The starting design was a 73-residue helical minibinder set against a Clp protease from the Terrabacteria group, possibly a single domain of it.

Target: MFDRLTDDARWVVRRGQDHARATGATAIESEHLLLAVSEREDTRAQRVLVDAGLTTTRLRRLMDQERERSLRFAGIEPSPIPVSPSEAKLPLATSAKNVLRRAVARAAQGPSKGIDSAGLLRGILDQEAGTVPRLLALAEIDRSELLTALGADAAR

Starting design: SDEEMAEILLELFFEFIDGIITVKDPKDPEERKIIISAKEKIAKKLIKNYGFDESEAKEIVDLFDEAWNGGLN

Predicted starting complex, target first:
Amino acid sequence: MFDRLTDDARWVVRRGQDHARATGATAIESEHLLLAVSEREDTRAQRVLVDAGLTTTRLRRLMDQERERSLRFAGIEPSPIPVSPSEAKLPLATSAKNVLRRAVARAAQGPSKGIDSAGLLRGILDQEAGTVPRLLALAEIDRSELLTALGADAAR
Amino acid sequence: SDEEMAEILLELFFEFIDGIITVKDPKDPEERKIIISAKEKIAKKLIKNYGFDESEAKEIVDLFDEAWNGGLN
Repeated sequence: MFDRLTDDARWVVRRGQDHARATGATAIESEHLLLAVSEREDTRAQRVLVDAGLTTTRLRRLMDQERERSLRFAGIEPSPIPVSPSEAKLPLATSAKNVLRRAVARAAQGPSKGIDSAGLLRGILDQEAGTVPRLLALAEIDRSELLTALGADAAR
Repeated sequence: SDEEMAEILLELFFEFIDGIITVKDPKDPEERKIIISAKEKIAKKLIKNYGFDESEAKEIVDLFDEAWNGGLN
């Protein structure tokens, strides 16, 4: 049940907290993990994202765009100044916990190599509703394409 | 049920992660104190809230520590 996390997977989760703080979030969400995956060079997961055009820079722009759309639909003017980052640790939000649940469950079903950043990315992409699906929709990227690219890597 | 116990253990694992997410070097003696404190907190919950004995609770929190801090290349 509790396969070990690789150094890349731990880094992704820890780095996701930095992203959550930088955006004024109160908890680590799946989109913060997605940003971290896109940043971790020399991983298959990062390569899959970059090959699809989902660089860290583009993902940040998509997140800004999605936030503006969501606020406007709610009738709220977007704030131009984000809340200053706190040094307090942030908990995992439900979306991030679900990413980890999916990664743990998948690792338990196959030969154990631990939970790596590709396992986390698959857990992120398996999310059917929420911010990440909306980011992919804005980018006009089919999540099944990304899952297929990851599946080729997982087969090894 | 086994499914209910697995979910309980996963939620406790997330609570453990929340407690130690700032630790960068689990071998550093000062940071290891943070990990030990988090393990003790979770072990107490396992004993008090879920009926585990001390040996079982220690085994579970040692698995949490190994899963997060044990590392694979």

The binder's first helix laid Leu10, Phe13 and Phe14 against a patch formed by target Phe2, Lys97, Leu100, Arg101 and Val104. The following loop reached target Val13, Arg14 and Lys89, while the third helix and tail ran along the target's N-terminal segment. All structures and binding outcomes here came from a prediction model, and none was measured. Each variant was built on the current lead, initially this design.

The first variant combined F14V and F64M. Binder Phe14 had rested on target Lys97, Leu100 and Arg101, and Phe64 on target Phe2. With these substitutions, the binder likely ranked far below the current lead. Both new residues kept those partners, but binder Leu10 left target Phe2 and Glu7 lost its salt bridge to target Arg101, suggesting a looser fit.

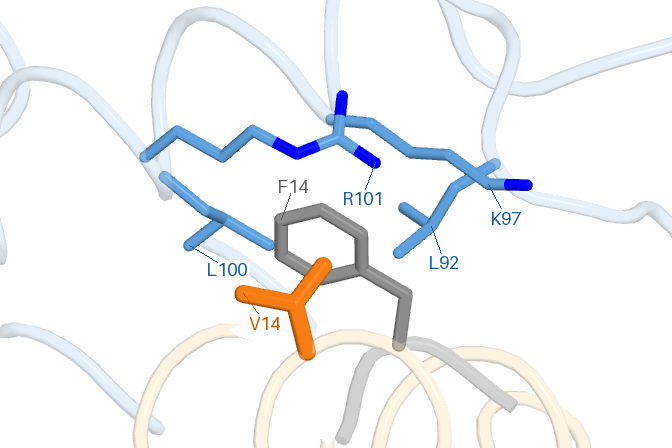
F14V beside target Lys97, Leu100 and Arg101, with the old side chain gray, the new one orange and target residues blue. Throughout, dashed lines are the polar contacts of just the one model drawn; a bond that most other predictions lack is treated as absent in the text.

E7S, I21M and E66K replaced two glutamates paired with target Arg101 and Arg4, and an isoleucine touching target Val13 and Arg14. Their predicted effect was to reduce binding greatly. Binder Met21 reached further, to target Gln17, Ile28 and Leu92, but both salt bridges vanished, and Lys66 may have been repelled by target Arg4.

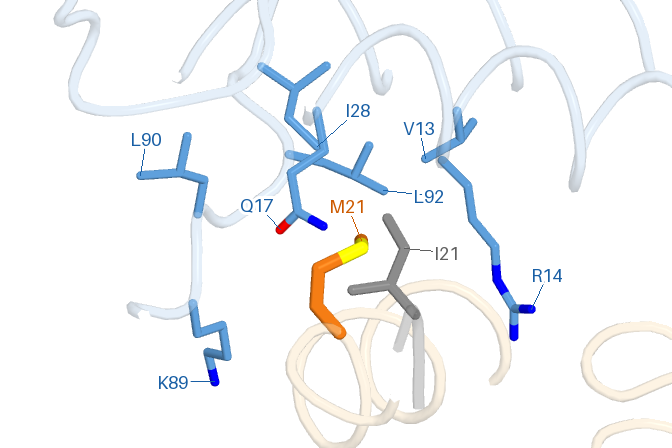
I21M among target Val13, Gln17, Ile28 and Leu92.

G71Y and L72M altered the tail, where Gly71 grazed the target and Leu72 touched target Arg4, Thr6 and Asp7. The pair seemed unfavorable to predicted binding. Neither new residue held a steady contact, so the added bulk may have displaced the tail.

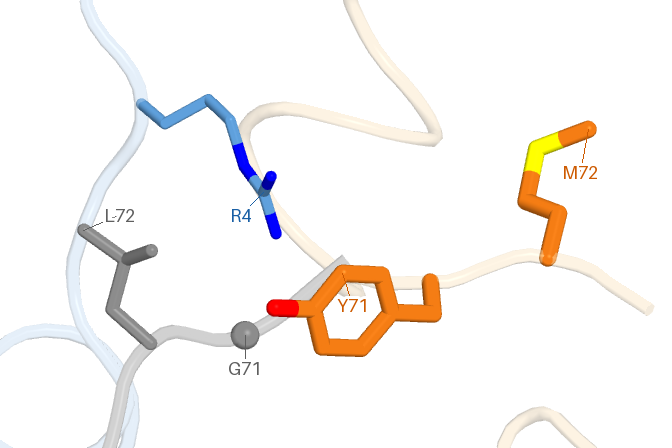
G71Y and L72M near target Arg4, with the old binder overlaid on the new pose.

Next came L9I, L10V and A67I. Binder Leu9 had brushed target Phe2, Leu10 had covered target Phe2 and Val104, and Ala67 had shared a backbone hydrogen bond with target Leu5. In the model, the binder became far less sticky. It had no reliable placement, leaving the cause unclear.

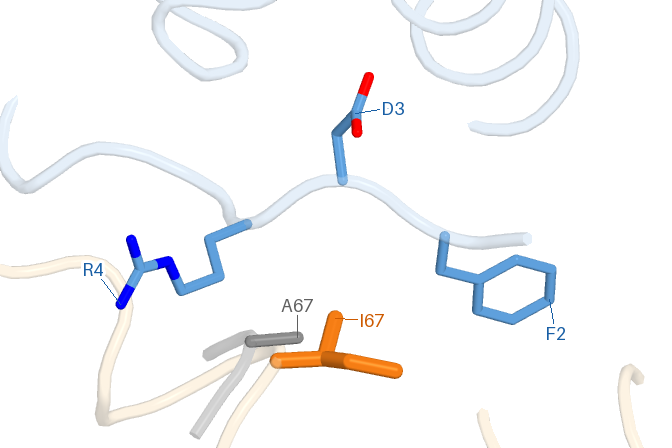
A67I near target Phe2, Asp3 and Arg4.

A6I, L10S and F14N changed the non-contacting Ala6 and two residues on the target's Phe2 and Leu100 patch. This binder was predicted to underperform the current lead badly. No dependable complex emerged, plausibly because small polar side chains covered the greasy surface poorly.

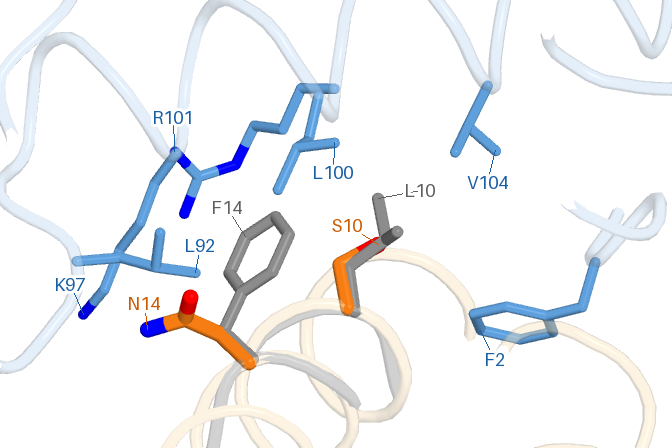
L10S and F14N overlaid on the earlier pose, near target Phe2, Leu100 and Val104.

D18V, W68D and L72N removed an aspartate bonded to the target's Leu92 backbone, a tryptophan lying on target Leu5, Arg10 and Val13, and the tail's leucine. The variant likely ranked far below the current lead. Its position was uncertain, perhaps because valine cannot make that side-chain hydrogen bond and aspartate cannot replace a broad ring.

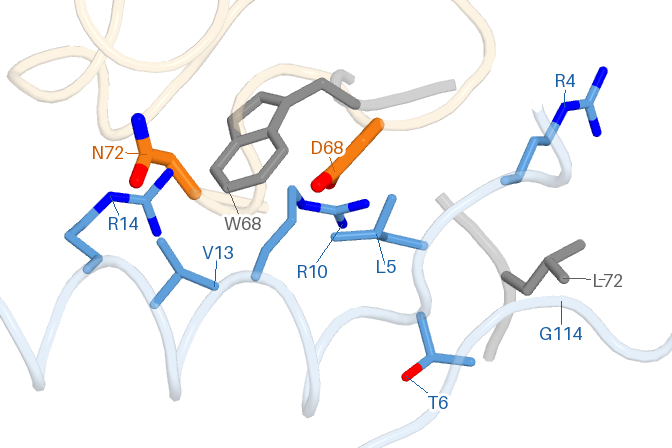
W68D and L72N overlaid on the earlier pose, near target Arg4, Leu5, Arg10 and Val13.

L10E, I21V and K24Y involved the leucine on target Phe2 and Val104, the isoleucine on target Val13, and a lysine skimming target Arg14. Computed binding fell sharply. The model settled on no clear arrangement, and burying a charge at binder position 10 was one possible cause.

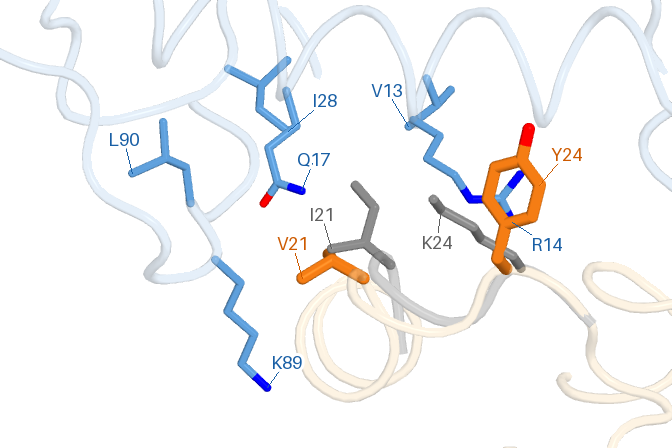
I21V and K24Y overlaid on the earlier pose, near target Val13 and Arg14.

L10R, D18E and W68E revisited the residues facing target Phe2, Leu92 and Leu5, respectively. They appeared strongly unfavorable to predicted binding. Again the binder could not be placed reliably, consistent with charges being unsuited to two hydrophobic sites.

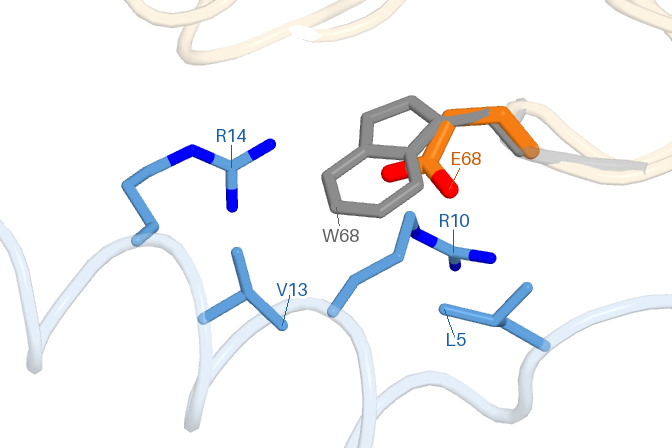
W68E overlaid on the earlier pose, near target Leu5, Arg10 and Val13.

E11A, F14Y and L72Y replaced a glutamate bridging target Lys97 and Arg101, the phenylalanine beside those residues, and the leucine on target Arg4. They rendered the modelled binder much less sticky. Without a trustworthy structure, lost charge pairing and a poorly accommodated hydroxyl remained guesses.

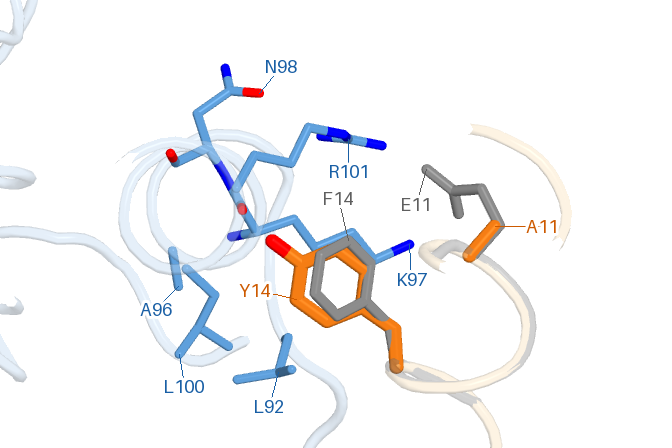
E11A and F14Y overlaid on the earlier pose, near target Lys97, Leu100 and Arg101.

In the variant with A6V, I17L and V23I, binder Ala6 had been free, Ile17 had touched target Leu92, and Val23's backbone had bonded to target Arg14. It was expected to underperform the current lead. Those contacts survived, while the distant Leu72 slipped off target Arg4 and Thr6. The local contacts did not explain the decline.

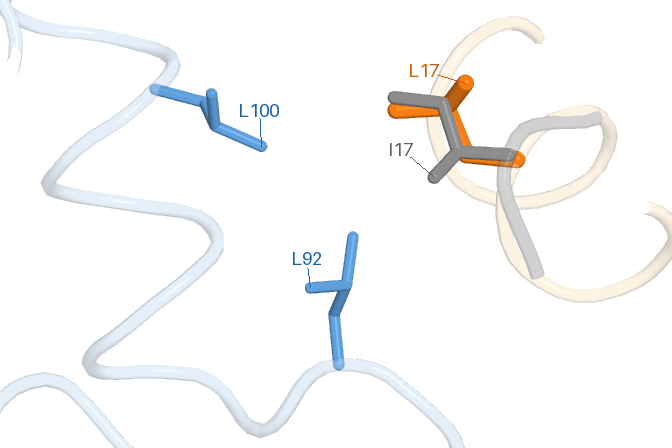
I17L beside target Leu92 and Leu100.

F14V, at the site on target Lys97, Leu100 and Arg101, was then paired with N69F, where asparagine barely reached target Arg10. This binder likely ranked alongside the current lead. Val14 kept only target Lys97 and Phe69 made no steady contact, but binder Phe13 gained target Leu5 and Val104, possibly compensating. The ring at position 14 thus looked dispensable.

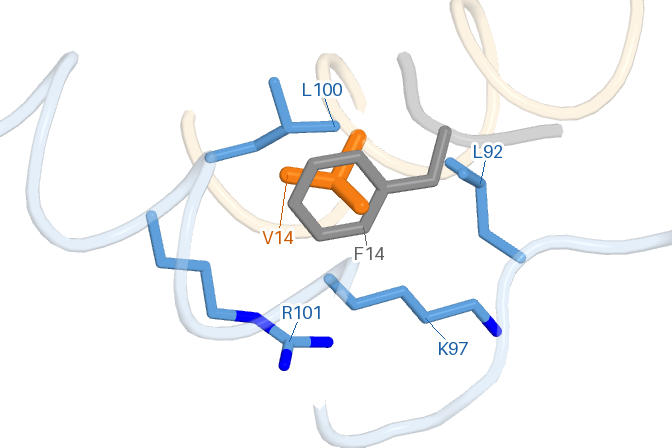
F14V near target Leu92, Lys97, Leu100 and Arg101.

I21S and A67E changed the isoleucine on target Val13 and the alanine bonded to target Leu5. Their computed effect was to reduce binding. Binder Ser21 bonded to target Arg21 and Leu90, and Glu67 touched target Phe2, Arg4 and Leu5. These gains perhaps failed to repay lost hydrophobic contact with target Val13 and Leu92.

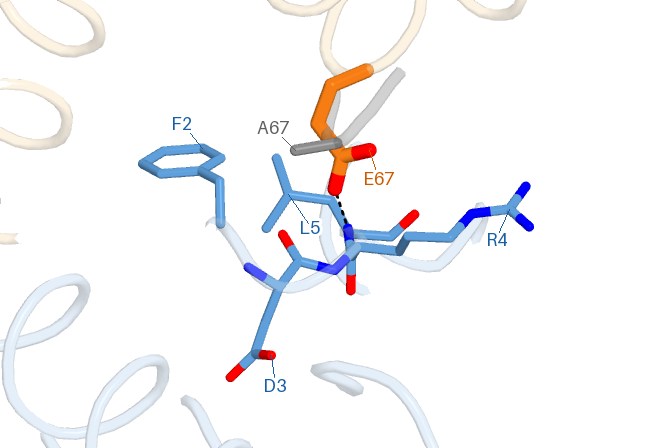
A67E beside target Phe2, Arg4 and Leu5.

E7W and L72T replaced the binder's partners for target Arg101 and Arg4. The pair seemed highly unfavorable to modelled binding. No convincing complex formed, so their contributions could not be separated.

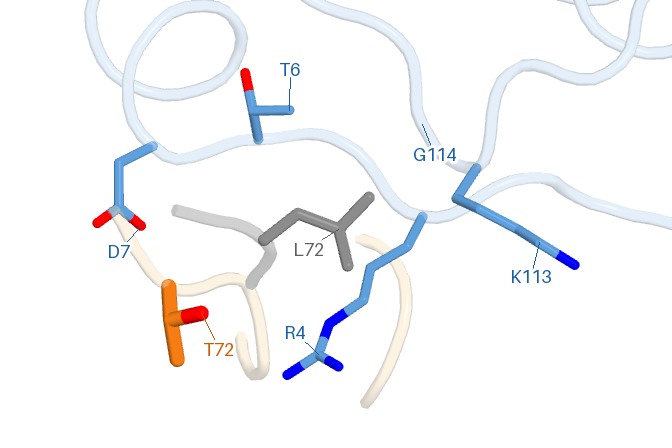
L72T near target Arg4, Thr6 and Asp7.

T22D, at a threonine resting on target Lys89, was combined with N69F, at the asparagine near target Arg10. These made the binder stickier in the prediction, and both were carried forward. Binder Asp22 formed a hydrogen bond with target Gln17 and a salt bridge with target Arg21, while Phe69 hardly touched the target. An acid in this basic neighborhood was the likelier explanation, though it was not tested alone.

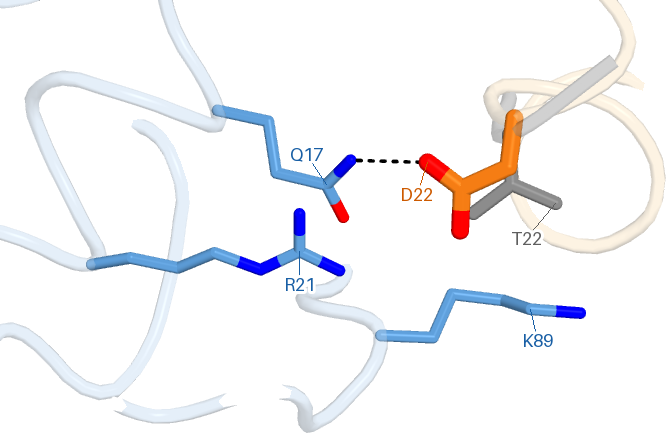
T22D among target Gln17, Arg21 and Lys89.

F13L, I21A and G71M followed. Binder Phe13 had touched target Phe2, Ile21 now lay on target Arg14, Gln17 and Lys89, and Gly71 made only glancing contact. The variant was predicted to fall far short of the current lead. The binder shifted, with Met71 reaching target Arg10 and Val13 while Ala21 barely met target Lys89. The loop may have lost its anchor.

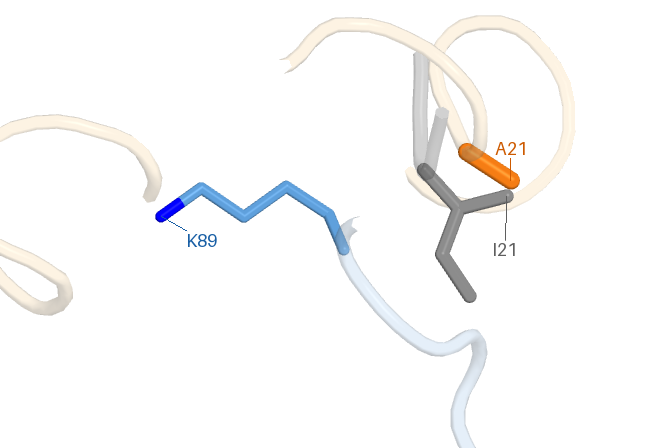
I21A near target Lys89, with the old binder overlaid on the new pose.

L10I, F14V and I21Y altered the leucine on target Phe2 and Val104, the phenylalanine spanning target Leu92 to Arg101, and the isoleucine on target Arg14, Gln17 and Lys89. The binder likely ranked far above the current lead, and all three were kept. Ile10 added target Arg101 and Ala105, and Val14 still touched target Leu100. Tyr21 packed against target Val13, Arg14, Ile28 and Lys89, and hydrogen-bonded to target Gln17 and the Leu90 backbone. Better packing and a ring with a polar tip plausibly outweighed the salt bridges lost by binder Glu7 and Glu11, although no substitution was isolated.

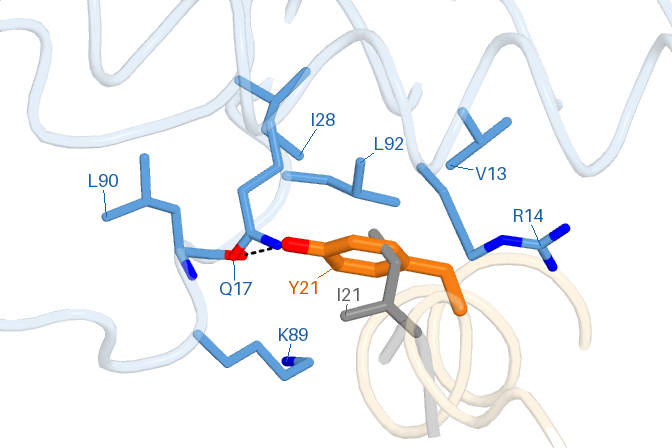
I21Y among target Val13, Gln17, Ile28 and Leu90.

F13W, Y21I and D22S changed the phenylalanine on target Phe2, Leu5 and Val104, the newly placed tyrosine, and the aspartate now resting on target Lys89. They greatly reduced predicted binding. Binder Trp13 added target Leu100 as Val14 lost it, and Ile21 kept only target Val13 and Ile28. Losing the tyrosine's hydrogen bonds probably contributed.

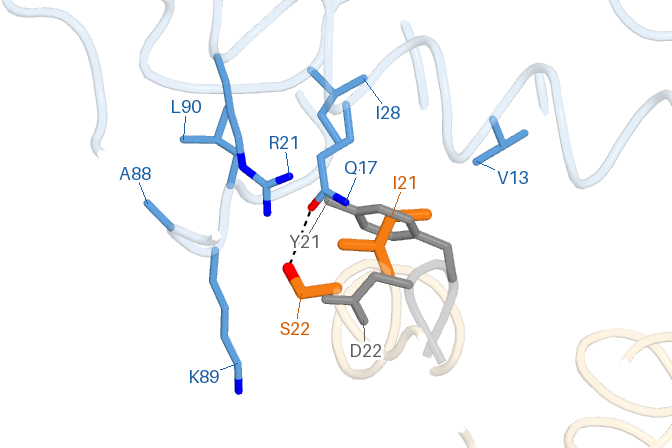
Y21I and D22S near target Val13, Gln17, Ile28 and Lys89.

I10V, Y21R and D22E acted on the residues contacting target Phe2, Gln17 and Lys89, respectively. They appeared very unfavorable to computed binding. Binder Val10 no longer reached target Phe2 or Ala105. The new arginine still bonded to the target's Leu90 backbone but left target Val13 and Ile28. Glu22's salt bridge to target Arg21 apparently could not offset the thinner packing.

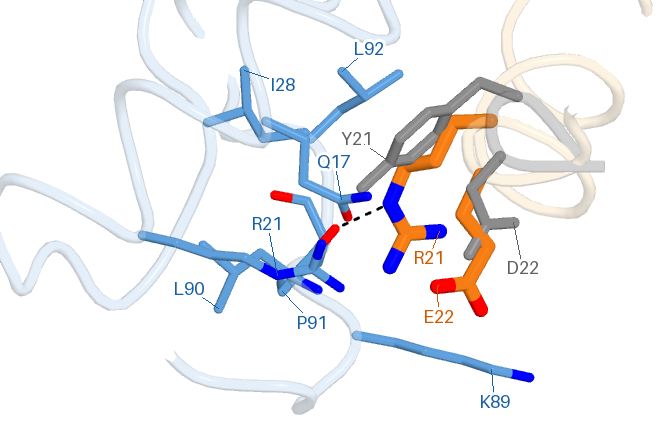
Y21R and D22E near target Arg21, Lys89, Leu90 and Leu92.

L9Y and E66D replaced a leucine on target Met1 and Phe2 and a glutamate paired with target Arg4. They left the modelled binder about as sticky as before. Both new residues preserved those contacts, suggesting some tolerance at these sites, and the current lead stayed unchanged.

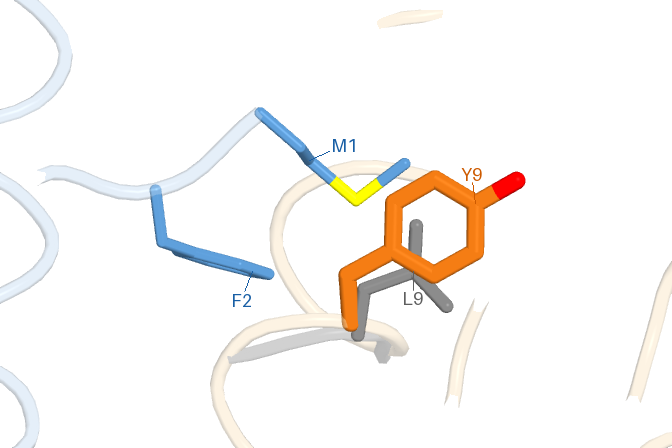
L9Y beside target Met1 and Phe2.

The best design overall carried L10I, F14V, I21Y, T22D and N69F. It had a confidently modelled interface and was predicted to bind far better than the start.

Final design: SDEEMAEILIELFVEFIDGIYDVKDPKDPEERKIIISAKEKIAKKLIKNYGFDESEAKEIVDLFDEAWFGGLN

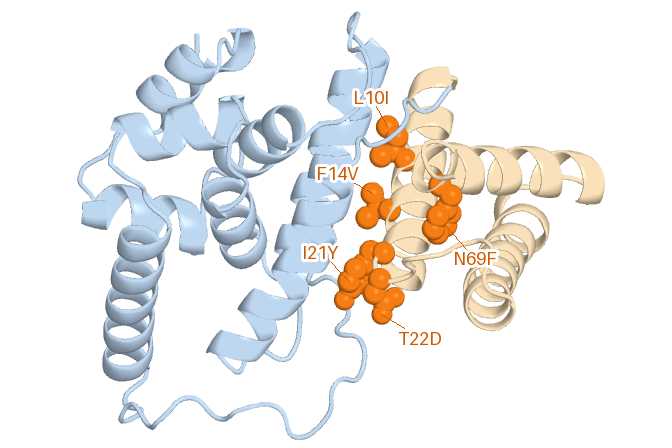
The final complex, with the target pale blue, the binder pale orange and the side chains that differ from the start as orange spheres.

Against this target, the predictions favored hydrophobic coverage of its Phe2, Leu100 and Val104 patch, using binder Ile10, Phe13 and a Val14 that needed no ring. At binder position 21 they favored tyrosine, which could both pack and hydrogen-bond among target Val13, Gln17, Ile28 and Leu90. They also favored keeping binder Trp68 on target Leu5, Arg10 and Val13, Asp18 at the target's Leu92 backbone, Asp22 near target Lys89, and an acid at position 66 facing target Arg4. The changes to avoid, judging from variants with several substitutions each, were polar or charged residues at binder position 10, acids at 68, small side chains at 21 and bulk at 71.